Engineer: What surface does this nanobody cover on its target, a ribonucleoside-diphosphate reductase from Alphaproteobacteria?

The target sequence is MPNRRASETFDLEVAGLTYTATISRFDDGRPGEVFITSNKTGSAADTAARDAAIVASIAMQYGAPVDVIRRALCRDSSGRANGPLGVVLDLVAEGGAS

The starting nanobody is QVQLQESGGGTVQPGGSLKLSCSAAPEIASDLSFMGWFRQAPGQEREFVAGISLVDGTTYYADSVKGRFTISRDNAMNAVYLQMNSVKAEDTAVYYCAAATIHVPGRPGEYIDYWGQGTQVTVSS

The predicted pose of the binder on its target:
């Protein structure tokens, strides 16, 4: 019975701002928790990213699939993510290999 | 409605140098995280050449141009430049300025929202 969750951290830039994201997974490999912060600590962008990540985490812990969550987020006309949470969940959905 | 304005293309001899410029319209500039250059030779797919993060200044180069080309930026002008040195015949292509609101450091040039109209670079003796 594994008692440890795998996690990974990476950076991304959206609309001229840097964000750091951390993803943690359940024992079965499904994402269970996401944290996102902006390097502009305490800014409106930082608060929005933190709040979005908290809500996404709660949803995943209640069983929402990542694919359902990410497709519901804001996207541009070409279907690409508009914000930091969407970018993070899209990368997670690729399985981390790419 | 030009969002990226390119300049500097032309004809250059092998071994010579050329400098390309691209400026972003003010309407898009504040949202950009990445700018760079792609090129397309006749009969070829468009390929990444060089790029720069507008957030931290990290530069990226295709292997075929590394050591010969240098990308730089001017934040006050919302502009990037491609200094092409030691040019070769295989550098002949239409060069496109590219810009994006999203940049993932491990994936330069994967997210492009805006394209320039292209400027021809021809390397010939």
């Amino acid at each position: 019975m594994p008692n440890r969750r795998a996690s990974e951290t990476f950076d991304l830039e959206v609309a001229g701002l840097t964000y750091t994201a951390t993803i943690s997974r359940f024992d079965d490999g499904r994402p269970g928790e996401v944290f996102i912060t902006s390097n502009k600590t305490g800014s409106a962008a930082d608060t929005a990213a933190r709040d979005a990540a908290i809500v996404a985490s709660i949803a995943m812990q209640y069983g929402a699939p990542v694919d359902v969550i990410r497709r519901a987020l804001c996207r541009d006309s070409s279907g690409r993510a508009n914000g930091p949470l969407g970018v993070v969940l899209d990368l997670v959905a690729e399985g981390g290999a790419s | 409605q030009v969002q990226l304005q390119e300049s500097g293309g032309g004809t250059v001899q092998p071994g010579g140098s050329l400098k390309l410029s691209c400026s972003a319209a003010p309407e898009i500039a504040s949202d950009l995280s990445f700018m760079g250059w792609f090129r397309q030779a006749p009969g070829q797919e468009r390929e990444f050449v060089a790029g720069i993060s507008l957030v931290d200044g990290t530069t990226y180069y295709a292997d075929s141009v590394k050591g010969r080309f240098t990308i730089s930026r001017d934040n006050a002008m919302n502009a990037v430049y491609l200094q092409m040195n030691s040019v070769k015949a295989e550098d002949t292509a239409v060069y496109y300025c590219a810009a994006a609101t999203i940049h993932v450091p491990g994936r330069p040039g994967e997210y492009i929202d805006y394209w320039g109209q292209g400027t021809q670079v021809t390397v010939s003796s």

Analyst: It covers a strand containing target D11 to V14, the turn at A15 and G16, a loop around D76 and R80, and a helix bearing V87, L91 and E94. Numbering is sequential along each chain, without an antibody scheme. Every structure, gain, loss and neutral result here is computed rather than measured.

Engineer: Does predicted binding rise after H103L and P105K in CDR3?

Analyst: Yes, it rises. Binder P105 only grazes the strand, whereas K105 rests against target D11 and hydrogen-bonds to it backbone to backbone, plausibly using the amide hydrogen that proline lacks. L103 keeps the histidine's contacts with target E13. Binder V104 gains target L12, while binder R107 leaves L91 and E94. Neither substitution can take sole credit, and both enter the working design.

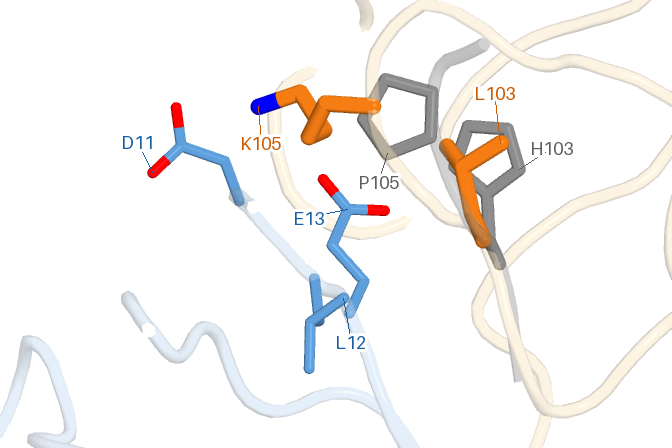
H103L and P105K beside target D11, L12 and E13, with old side chains gray, new ones orange and target residues blue. These views use one predicted model apiece and draw its polar contacts as dashes; some don't hold up in repeat predictions, and the text doesn't count them.

Engineer: Does T101R, also in CDR3, make this a weaker binder?

Analyst: No, a stronger one is predicted. R101 keeps threonine's backbone bond to target A15 and adds a salt bridge with D76 and hydrogen bonds to A81 and N82. Arginine's reach and charged, hydrogen-donating tip appear to suit that loop. It joins the working design.

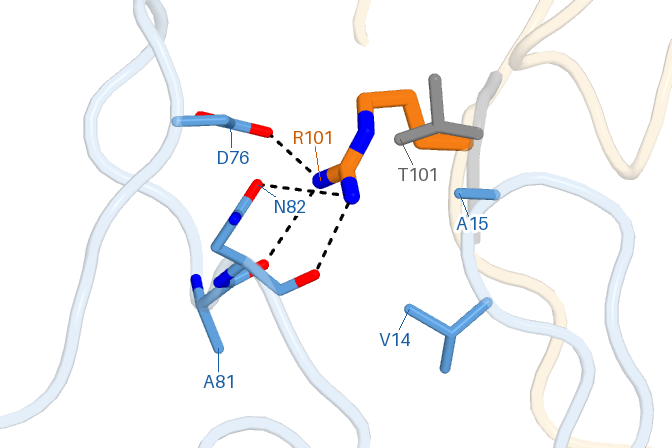
T101R with target V14, A15, D76, A81 and N82.

Engineer: Is S53R in CDR2, together with K105H, a downgrade?

Analyst: Yes, a predicted downgrade. R53 turns serine's hydrogen bond to target E13 into a salt bridge. But K105, which bridges to E13 in the working design, gives way to a histidine that only hydrogen-bonds there. Binder L103 and V55 also lose packing on target E13 and G16, respectively. Those losses may outweigh the gains, which include R107 recovering E94.

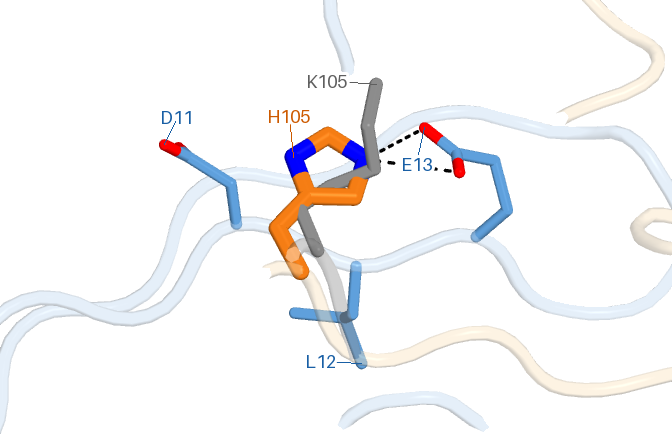
K105H with target D11, L12 and E13.

Engineer: Is S53R alone likely to gain or lose affinity?

Analyst: Likely to lose a great deal. Serine's hydrogen bond to target E13 goes, and the variant has no reliable bound structure to explain the drop. An opposite charge near E13 is apparently not enough in this setting.

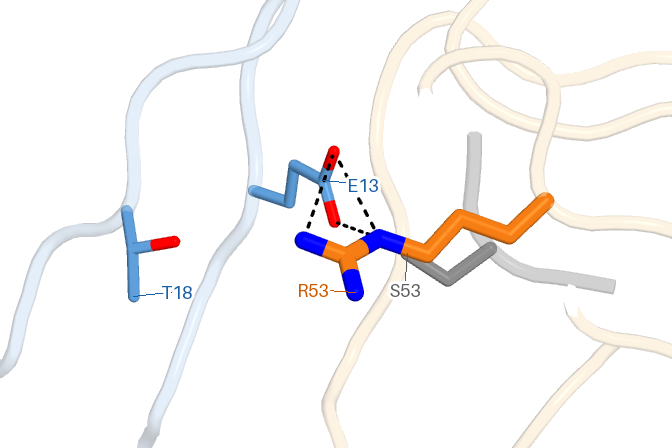
S53R with target E13 and T18.

Engineer: Do S53R, A100S and K105H weaken the interaction?

Analyst: Yes, sharply in the prediction. R53 bridges to target E13, but H105 retains only its D11 contacts, and L103 and V55 lose packing again. The drop is larger than without A100S, although neither residue at that CDR3 position steadily touches the target, so any effect is probably indirect.

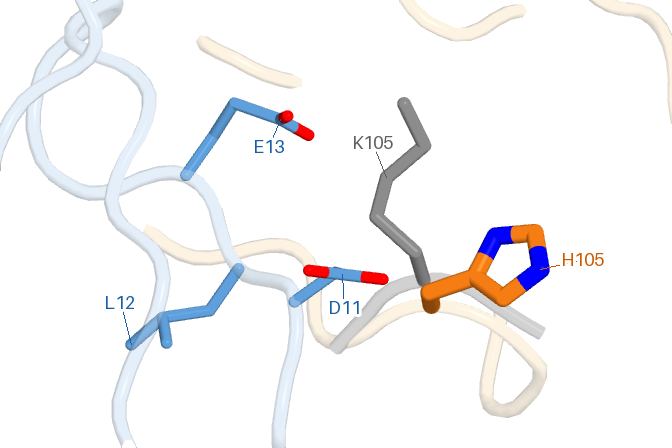
K105H with target D11, L12 and E13.

Engineer: Does binding rise after S33M in CDR1 and L103N?

Analyst: No, it is predicted to fall. Binder S33 hydrogen-bonds to the backbone of target A15 and G16. Methionine lies along E13 to G16 but has no hydroxyl to keep those bonds. N103 adds a hydrogen bond to E13, while R101 loses its bonds to the A15 and N82 backbones. Extra bulk at the turn may be displacing CDR3.

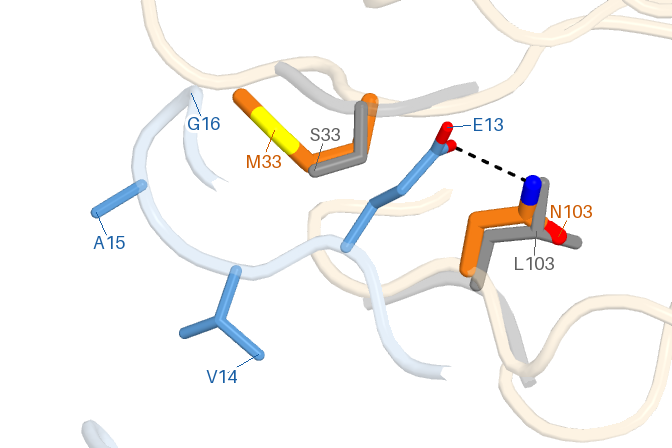
S33M and L103N with target E13, V14, A15 and G16.

Engineer: Do L32M in CDR1 and Y111N in CDR3 make it a weaker binder?

Analyst: No, predicted binding is about the same. Either residue at 32 just brushes target G16. Y111 skims R80, L91 and E94, and asparagine skims only R80, so both positions look peripheral. R101 loses its D76 salt bridge without evident cost, hinting that its other bonds matter too. The working design stays as it is.

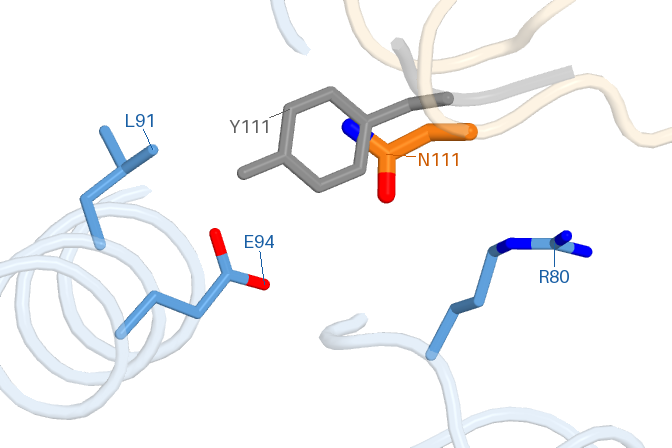
Y111N with target R80, L91 and E94.

Engineer: Should S33L with I112L in CDR3 count as a downgrade?

Analyst: Yes, a large predicted downgrade, with no dependable bound structure. Leucine cannot reproduce serine's bonds to the target turn, which makes it a suspect. However, binder I112 hydrogen-bonds to target R80 through its backbone, and that substitution could also contribute.

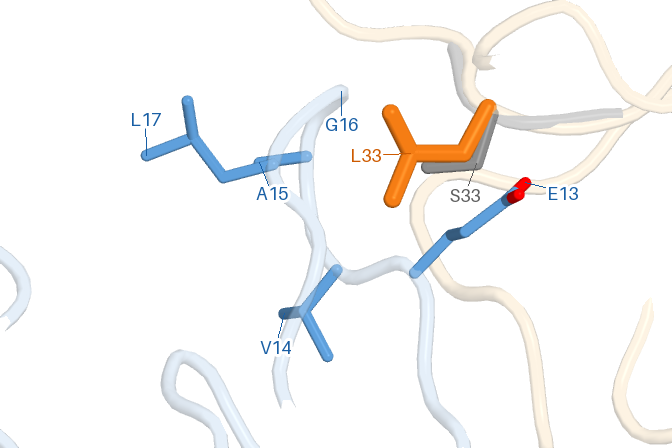
S33L, laid onto the earlier design's pose, with target E13 through L17.

Engineer: Would R101A, L103F and I112R gain or lose affinity?

Analyst: They are likely to lose heavily. A101 keeps the backbone bond to target A15 but cannot reach D76, A81 or N82. R112 loses the bond to target R80 and puts a positive charge near it. F103 preserves leucine's contacts. Elsewhere, K105 leaves E13 and V104 leaves L12, while R107 regains the helix. Releasing the target loop is a plausible cause, though blame cannot be divided.

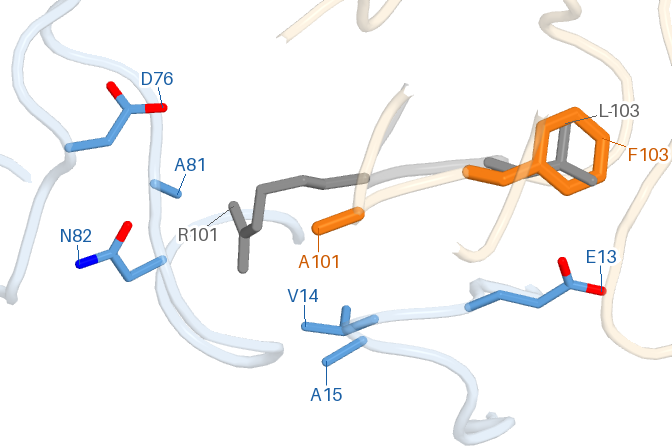
R101A and L103F with target E13, V14, A15, D76, A81 and N82.

Engineer: Do S53R and D56R in CDR2, with L103H, weaken the interaction?

Analyst: No, it is predicted to tighten greatly. Binder D56 sits near target E13, negative against negative. Now R53 and R56 each form salt bridges with both D11 and E13. H103 keeps the backbone bond to E13, K105 gives up its E13 contacts, and R107 regains E94. Since S53R alone does badly, it evidently depends on its partners. Reversing the charge at 56 is an appealing explanation, but the restored histidine may matter too. All three enter the working design.

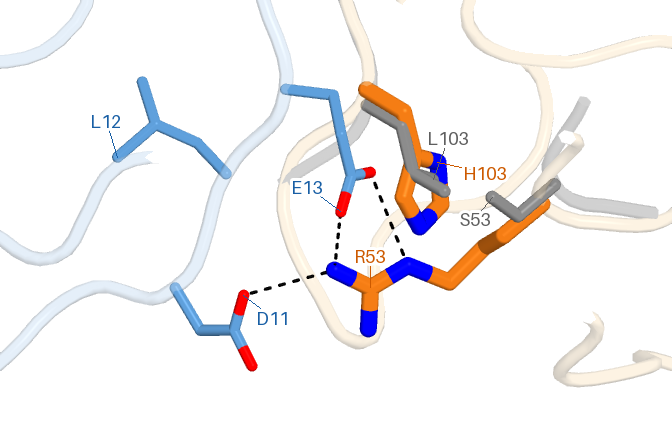
L103H and S53R with target D11, L12 and E13.

Engineer: Does binding rise after R107L in CDR3?

Analyst: No, the prediction falls. Leucine gives up the salt bridge to target E94 and hardly reaches L91, and binder I112 loses its bond to R80. This part of the helix seems better served by a long, positive side chain.

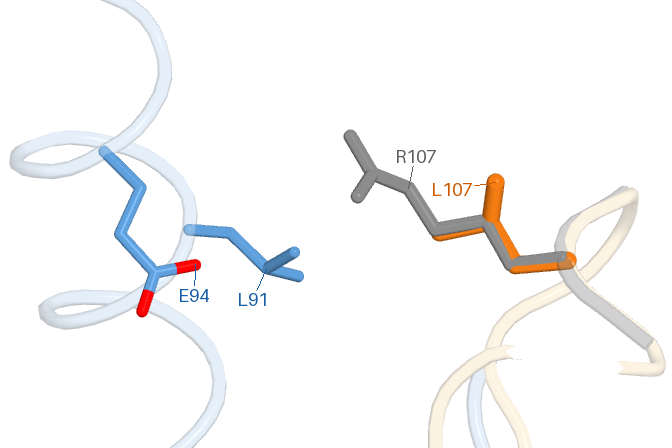
R107L with target L91 and E94.

Engineer: Do D31V and L32N in CDR1, plus E110D in CDR3, make it a weaker binder?

Analyst: No, computed binding is essentially unchanged. V31 rests on target A15 as aspartate does, and position 32 still only grazes G16. D110 is no longer close to target E94, which should ease repulsion, while binder V55 loses contact with E13. These positions look tolerant, and the substitutions are not kept.

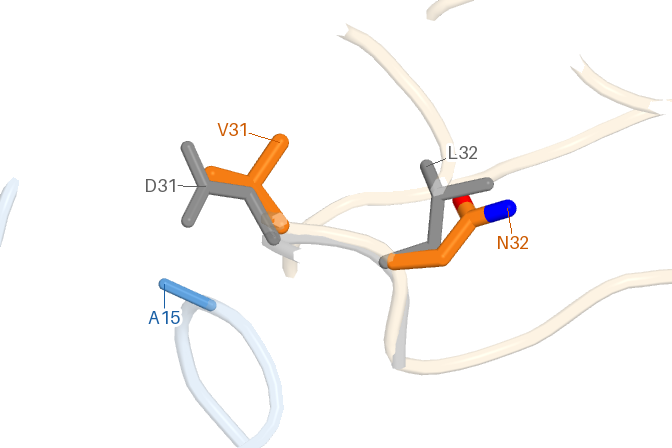
D31V and L32N with target A15.

Engineer: Is R101W a downgrade from the working design?

Analyst: Yes, a predicted downgrade. Tryptophan retains the backbone bond to target A15 but loses D76, A81 and N82. Size alone apparently cannot replace arginine's charge and hydrogen bonding.

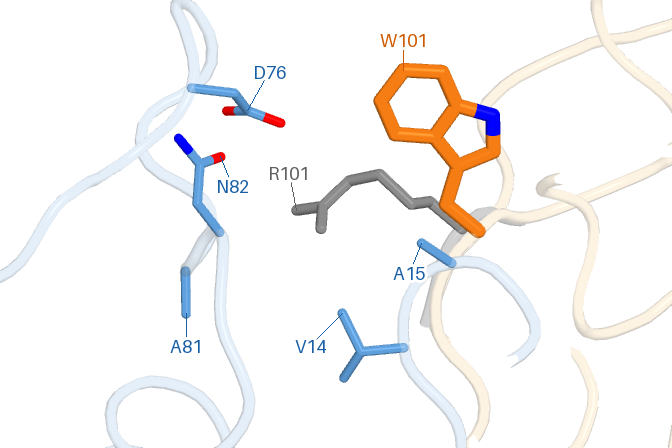
R101W with target V14, A15, D76, A81 and N82.

Engineer: Are S33K and R53G likely to gain or lose affinity?

Analyst: Likely to lose substantially, and no trustworthy bound structure emerges. Glycine removes the side chain that bridges to target D11 and E13, while lysine puts a long chain where serine fits against the turn. Either could be responsible.

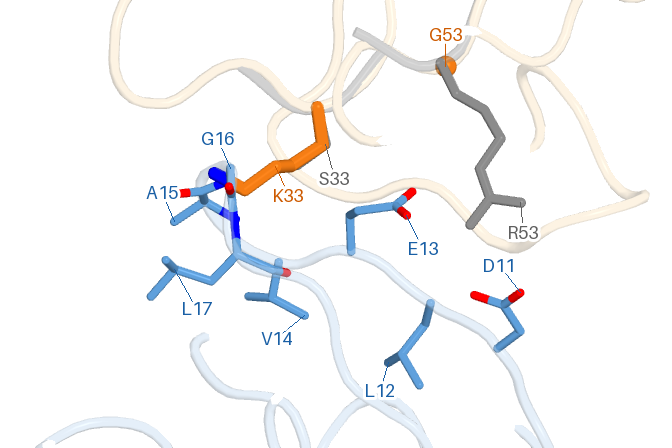
S33K and R53G, laid onto the earlier design's pose, with target D11 through L17.

Engineer: Do K105S, Y111L and I112P weaken the interaction?

Analyst: Yes, severely in the prediction, which cannot place the binder with confidence. In the working design, K105 lies against target D11, Y111 is marginal and the I112 backbone bonds to R80. Serine offers less packing and proline may distort CDR3, but these are only inferences.

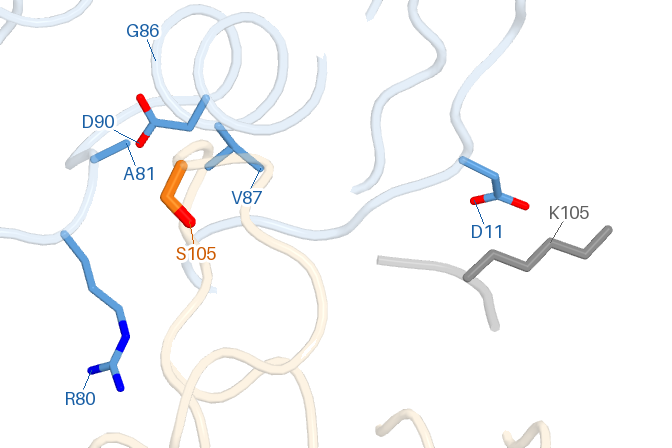
K105S, laid onto the earlier design's pose, with target D11, R80, A81, G86, V87 and D90.

Engineer: Does binding rise after R53Y?

Analyst: No, it is predicted to fall steeply. Tyrosine rests against target E13 but cannot keep the salt bridges to D11 and E13. Binder R56 loses its bridges as well, suggesting that R53 helps position its neighbor.

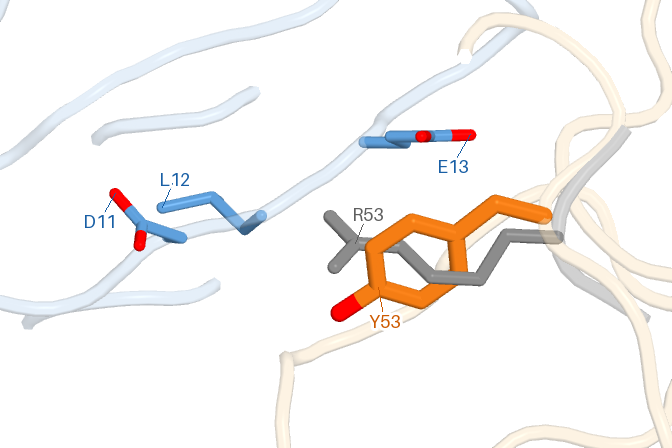
R53Y with target D11, L12 and E13.

Engineer: Does R53K make it a weaker binder?

Analyst: Yes, a much weaker one is predicted. Lysine keeps the charge and the bridge to target E13, but misses D11. R56 again loses its bridges and V55 leaves E13, while K105 picks up a bridge to D11. Arginine's broad guanidinium group seems to support a network that lysine's amine cannot.

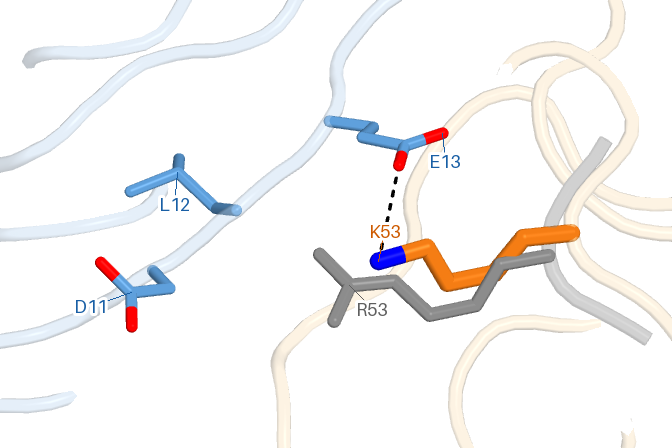
R53K with target D11, L12 and E13.

Engineer: Which design comes out best overall?

Analyst: The one carrying S53R, D56R, T101R and P105K, with H103 restored. It is predicted to bind far better than the start, with a confidently modelled interface.

Its sequence is QVQLQESGGGTVQPGGSLKLSCSAAPEIASDLSFMGWFRQAPGQEREFVAGIRLVRGTTYYADSVKGRFTISRDNAMNAVYLQMNSVKAEDTAVYYCAAARIHVKGRPGEYIDYWGQGTQVTVSS

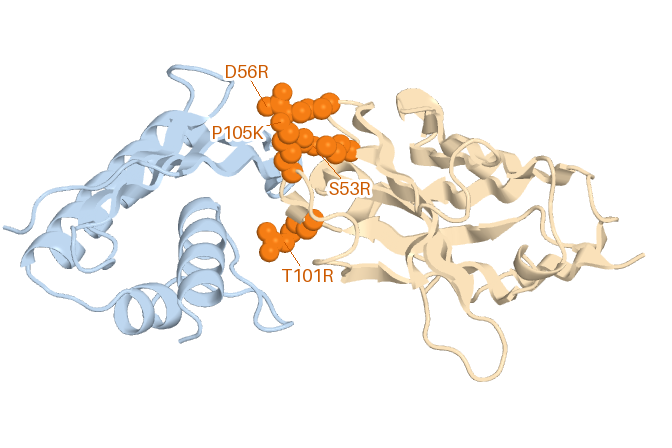
The final complex, with the target pale blue, the binder pale orange and side chains that differ from the start as orange spheres.

Engineer: What does this target want from a binder?

Analyst: The predictions favor positive side chains facing its acidic residues: arginines together at binder 53 and 56 for target D11 and E13, at 101 for D76 and the adjoining loop, and at 107 for E94. They favor a CDR3 whose backbone pairs with target A15, E13 and D11 through positions 101, 103 and 105. Hydrophobic I102 and V104 cover target V14, V87 and L91, and D113 pairs with R80, though none of these binder residues is varied here.

Small, polar S33 and I112 look worth keeping, although their replacements only appear alongside other substitutions. Binder 31, 32 and 110 seem more forgiving. The predictions argue against adding R53 alone beside D56, against exchanging the interface arginines for hydrophobic residues, and against treating lysine as equivalent to arginine at 53.